Engineer: The target is a bacterial inositol-1-monophosphatase: MNLMEFAIKIAKEAGELTIKEAEKGFKISKKGPRDLVTNADKASEKLIKSAIKKAFPDHGILAEESENDLKEIAKKDFIWIIDPIDGTTNYAHGIPNYSISIAVFATTYSESSKNFEYKGGELIAGVVHAPRLNETFYAAKDQGAFLNGKKIQVSTTKTLQDSVVATGFPYENKEEALPYFEKIVSRAQGIRRFGSAALDLCYLAAGRFDAFWELGLQPWDIAAGALIVQEAGGHLTDLNGAELDLFSKEILASNKHTHQEMIDTLNI

The starting binder is a nanobody, numbered sequentially rather than by an antibody scheme: QLQLVESGGGLVQAGGSLRLSCTASGSAFLMGWFRQGPGKEREFVAVIKVASGKTYYVDSVKGRFTISRDNAKNTLYLQMNSLKSEDTAVYYCAAQKLLLLGRYYWGKGTRVTVSS

Predicted complex (target, then binder):
């Protein structure tokens, strides 16, 4: 079982767990949505981390609900980047737009491995699983992007005027985000604010959206979706067109055709 | 942007030695050397993982070339011994940050010519 197939399996298992955790909360009078989300996040993360540690004890893990020692993680040959529930507000409110996001980052170079030649410092596998939508998006480096086994690609929309564009509002940067929203909403065909950055990137990769921007994201919010967008023929930068690293706080993703117009518009 | 500046290239006799240097303007996750010989595509020579110090070499240079790094100076070295005419190339310093999509930053290169 390769790393992508393993990631798909555990993402689906975690997805089933999130559904069961939500059903328990609705049947048992709990303290409220915040308490439900906290338990489900931790349960999902524990399930995923335990499976990885059992199968790959020497791999590193970078996860939302964990303390992360970046110096020790950077020493590992493979790093798993995990968001156990992307879209927690939606999950807490019973809105189906949430996902489990898992990516694998390879740090090794040209190791003897199962027909792969790793060049170091790259994402090699990614999965975004939306259990309530029954959609599993995934990619492996140089293998293309897929939704439920069918190959996907970005749209061919050429102008912002014809584009559906996605975004979100980060907790810390709401005031900084509003000017960007105003500029895009006045020029795009439409804006969508679905509440899951990983799914927004996957919808871009599937050609449902034509661009996506957001501030204040973490590596686990974007890593899997970024690989899926790239493998679907899309493009990713910061809001000024510079290259992203794993810890960039600004992201612009597009079908390539709209990328420069998005940059120009965001920077008016 | 990560900037890379190579030095140390030149003309050397076959069997001789040369040491290349590369200074980086910022932090890198991987650093390494690639080369492009006359009429050839750019090829991997050696890389080092900054955090662990683990090194990798193309087979044709193993035992002759040594990659190393001075962490305090943020400087990468390539010690090239027992040079052969086929080592003639432009040598490029390369580095990666923890990039989402695995792109290298490149220096402008330094020419190494090995005469027989």

Where do they meet?

Analyst: The binder's CDR1 and CDR2 loops lie against the target's helix end at A74 and K75, nearby D77, and the loop around T107. Its leucine-rich CDR3 reaches target F105 and pairs with the backbone at L244 and L246. All structures and effects here come from comparing predictions, not from measurements.

Engineer: What does F29L in CDR1 do?

Analyst: It is predicted to leave binding about the same. Phenylalanine rests on target A74 and T107, while leucine keeps only T107, and binder Y56 loses its hydrogen bond to target T108. F29 stays.

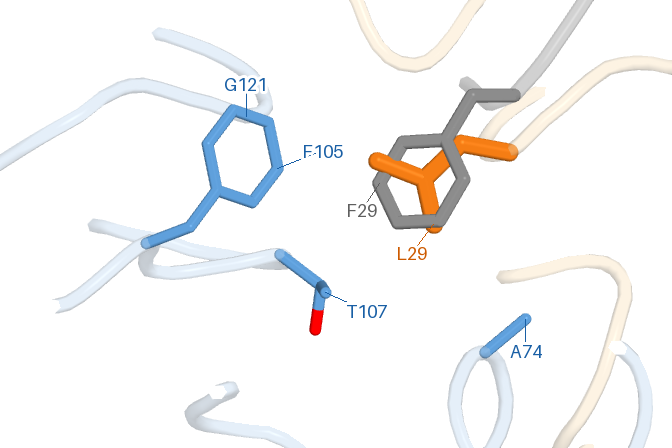
F29L near target A74, F105 and T107, with the old side chain gray, the new one orange and target residues blue. In every panel, a dashed line is a polar contact in that particular model; a bond that most other predictions lack is treated as absent in the text.

Engineer: And L30D, Y56E, L98F and Y104L together?

Analyst: This mutant is predicted to impair binding and is dropped. It has no reliable placement, so its contacts are unknown. Acids replace residues that lay against target G120, Y109 and E111, and E111 might repel binder E56, but no replacement can be blamed alone.

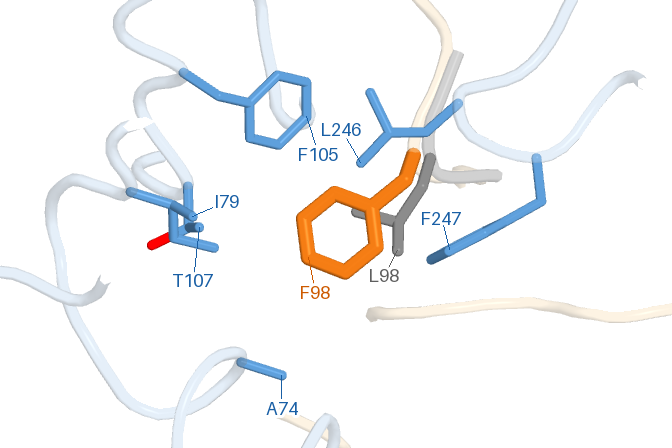
L98F with target F105, L246 and F247.

Engineer: What about K49N in CDR2?

Analyst: It is predicted to improve binding and becomes the best design so far. Lysine formed a salt bridge with target D77 and hydrogen bonds to T107 and the K75 and K76 backbone. Asparagine instead bonds to the A74 backbone, so a short amide may suit this helix end. Binder F29 and Q96 gain packing on target F105 and G121, while binder V47 leaves target Y109 and Y56 loses its bond to target T108.

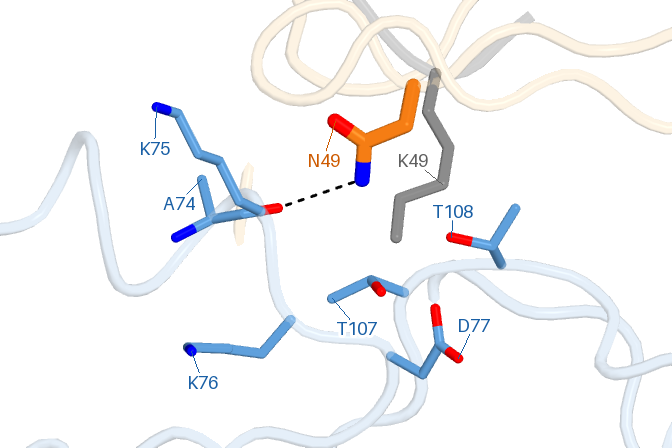
K49N beside target A74, K75, D77 and T107.

Engineer: Then L100S in CDR3?

Analyst: Binding is predicted to improve, so serine is carried forward. In the K49N design, leucine lies against target E243, L244 and D245, whereas serine only grazes F105, G121, L244 and D245. Removing a greasy side chain from acidic neighbours may help, though the contacts alone don't explain the gain.

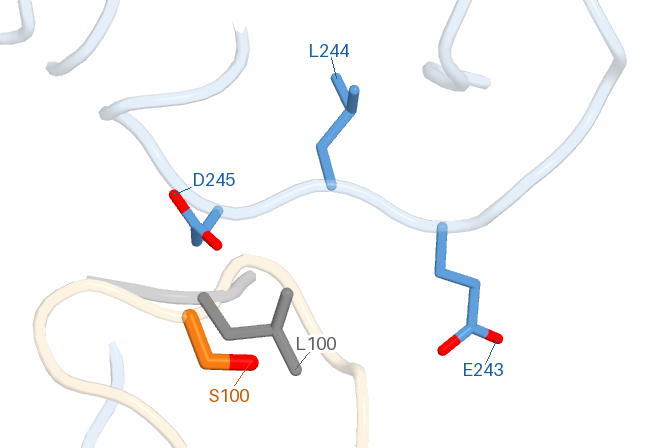
L100S beside target E243, L244 and D245.

Engineer: How about L98G, L99F, S100L and Y104L?

Analyst: The combination is predicted to impair binding greatly and is discarded. Binder F99 and L100 both reach target F105 and F247, and L104 meets target K119. But the binder shifts, position 98 leaves target A74, and binder L101 loses its backbone hydrogen bond with target L244. Hydrophobic contact may not compensate for disturbed backbone pairing.

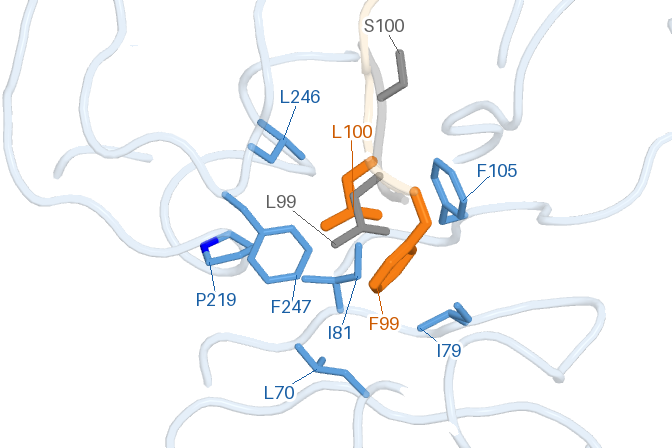
L99F and S100L among target I79, I81, F105, L246 and F247.

Engineer: What does F29L do on the best design so far?

Analyst: Predicted binding hardly changes, so it isn't kept. Leucine adds target A74 and F105 to the T107 contact, and binder Y56 regains its bond to target T108, with no evident benefit.

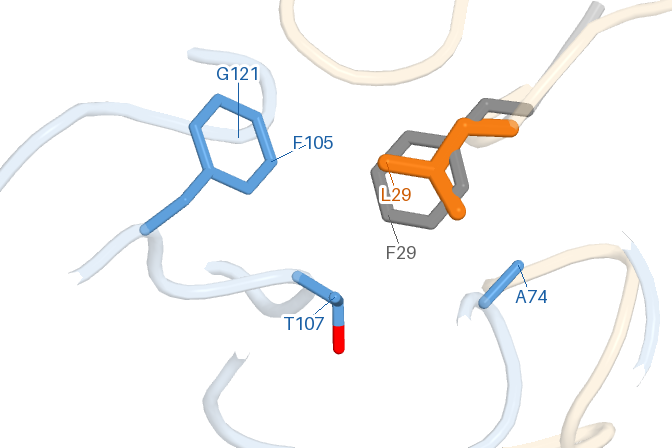
F29L with target A74, F105 and T107.

Engineer: And its neighbour, L30N?

Analyst: This is predicted to leave binding much as it was, and L30 stays. Packing against target G120 gives way to a hydrogen bond with the T107 backbone, apparently an even trade.

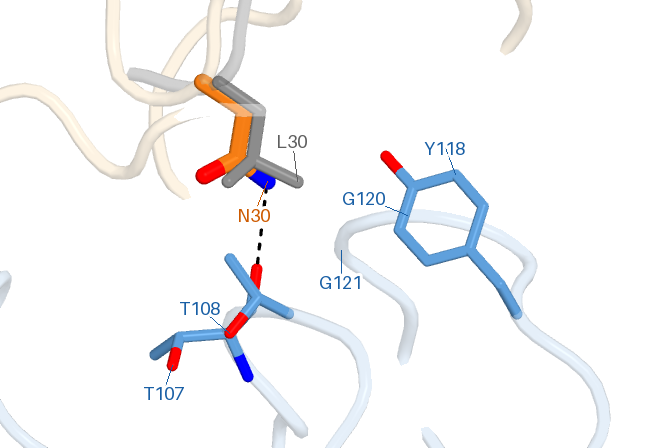
L30N near target T107 and G120.

Engineer: What of F29L, K54S, K97G and L99F?

Analyst: No real change in binding is predicted, and none is retained. Binder F99 keeps the backbone bond to target L246 and extends its hydrophobic contacts to L62 and I79. Meanwhile, S54 gives up the salt bridge to target D77, and binder F44 leaves target Y118. Gains and losses may cancel.

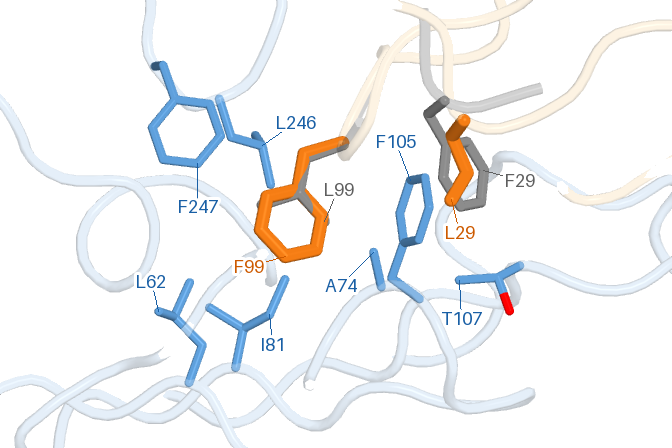
L99F and F29L with target L62, A74, F105, T107 and L246.

Engineer: Suppose the mutant has F29L, N49K, L98G and S100L?

Analyst: That is predicted to impair binding severely, so it is set aside. No dependable pose emerges. It reverses both earlier favorable replacements, and glycine may loosen CDR3, but these effects can't be separated.

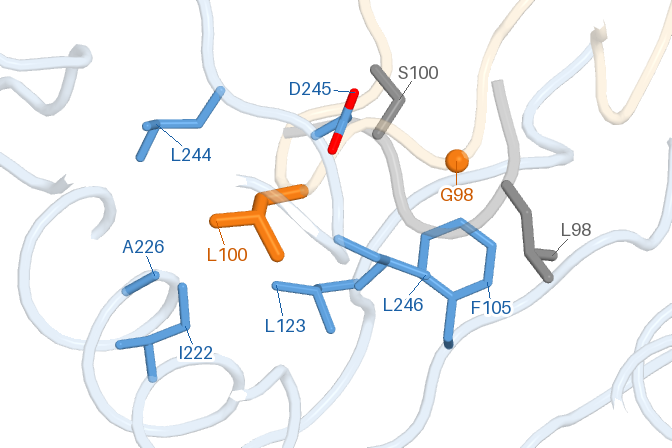
S100L and L98G near target F105, L123, L244 and L246.

Engineer: And N49Y, Y56R, Q96H and L101W?

Analyst: These are also predicted to impair binding greatly and are dropped. Binder N49 and Q96 had bonded to the target backbone at A74 and G121, while L101 nestled among target L123, A226, L244 and L246. Larger rings may not fit, though the mutant's placement is too uncertain to tell.

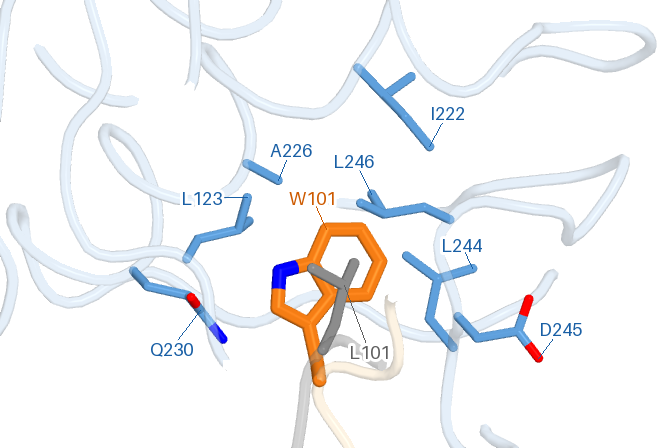
L101W among target L123, A226, L244 and L246.

Engineer: What happens with A51E, Y56S, L99K and Y104W?

Analyst: Together they are predicted to improve binding, giving the best design so far. The binder settles differently. Its E51 adds target K71, a complementary charge, to the helix contacts. S56 lies against target Y109 where tyrosine met T108, and W104 rests on target G121. K99 surrenders leucine's hydrophobic packing and backbone bond to target L246, only brushing L70, D245 and F247. Binder L30 moves from target G120 to T107, and D59 comes near the like-charged target E117. The gain belongs to the set, perhaps through the new pose.

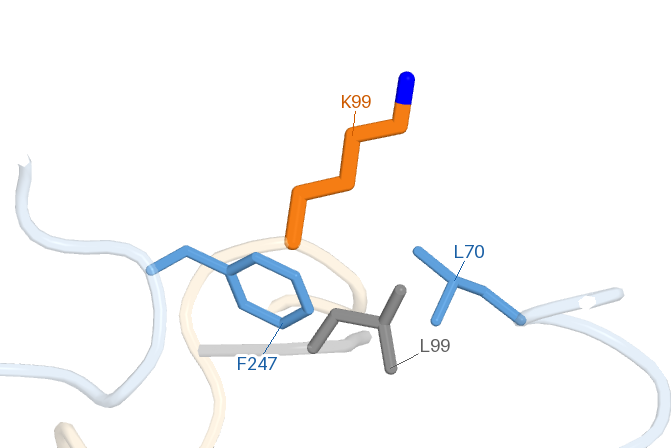
L99K near target L70 and F247, with the old binder laid onto the new pose.

Engineer: How does L30N fare on this design?

Analyst: Here it is predicted to impair binding sharply, so leucine remains. Leucine was resting against target T107, and with asparagine the binder has no convincing placement. The same replacement was neutral before, which suggests the new pose depends more on this packing.

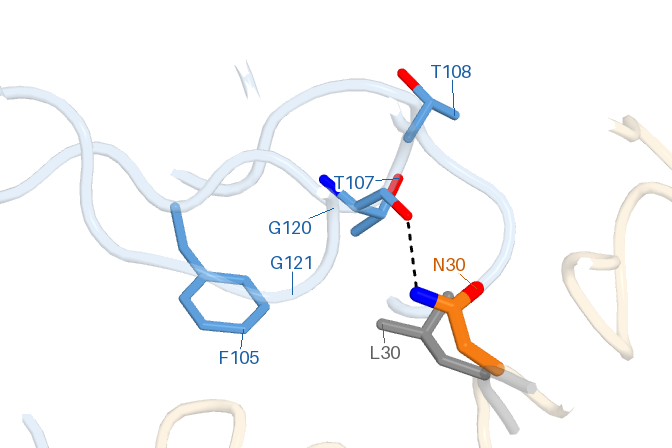
L30N beside target F105, T107 and G120.

Engineer: And G102F in CDR3?

Analyst: Binding is predicted to stay about level, and glycine is retained. It only skims target F105 and G121, while phenylalanine reaches L123, Q230, L244 and L246. Lost backbone freedom might offset the added packing.

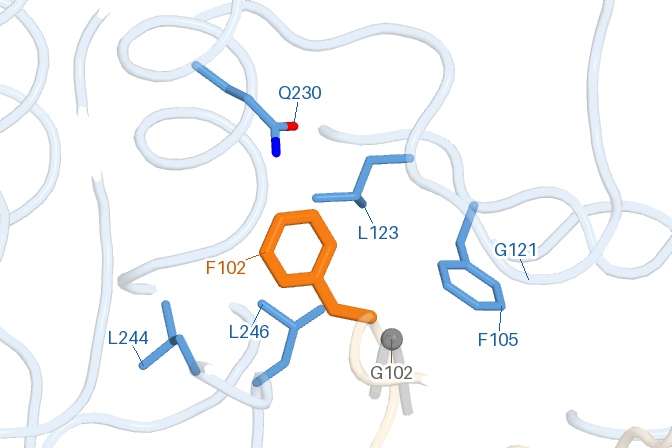
G102F among target L123, Q230, L244 and L246.

Engineer: What about F29L in this background?

Analyst: Now it is predicted to improve binding, and it is kept. Leucine holds on to target A74 and lets go of T107, which doesn't explain the gain. Since it was neutral earlier, the smaller side chain may specifically suit the shifted pose.

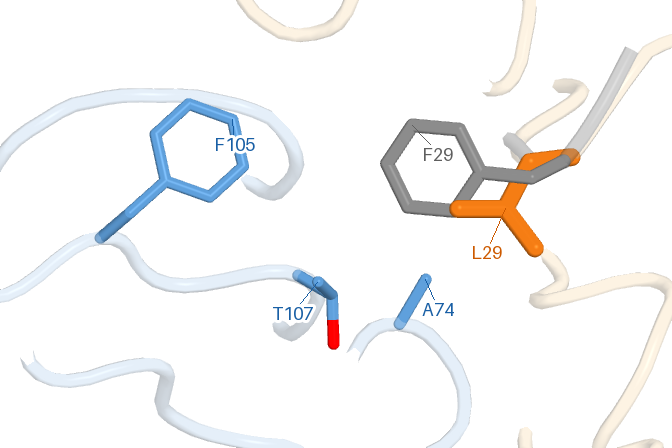
F29L beside target A74, F105 and T107.

Engineer: Which design is best overall?

Analyst: The one carrying F29L, K49N, A51E, Y56S, L99K, L100S and Y104W, predicted to bind far better than the start, with a confidently modelled interface: QLQLVESGGGLVQAGGSLRLSCTASGSALLMGWFRQGPGKEREFVAVINVESGKTSYVDSVKGRFTISRDNAKNTLYLQMNSLKSEDTAVYYCAAQKLKSLGRWYWGKGTRVTVSS

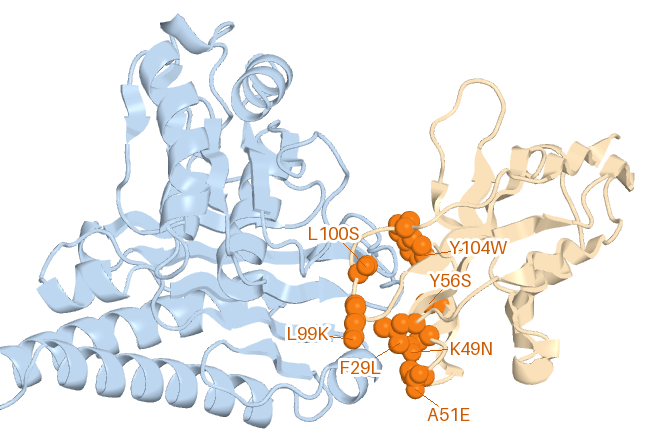
The final complex, with the target pale blue, the binder pale orange and side chains that differ from the start as orange spheres.

Engineer: What does this target want from a binder?

Analyst: Around the target helix, the predictions favor leucine at binder 29 and a short amide at 49, both meeting target A74. The favored design also has salt bridges from binder E51, K54 and K62 to target K71, D77 and E111, respectively, though none was tested alone.

Along the target loops, they favor hydrophobic L30 against target T107, small polar S56 bonding to target T108 and Y109, and Q96 bonding to the target G121 backbone. In CDR3, L98 lies on target L70 and K71, small S100 sits by target D245, and L101 covers target F105 while pairing with the L246 backbone.

They disfavor asparagine at 30 in the final pose, combinations that put glycine at 98 with leucine at 100, and the set with bulky rings at 49, 96 and 101. Extra hydrophobic contact alone brings no dependable predicted gain, and a replacement's effect can change when the pose does.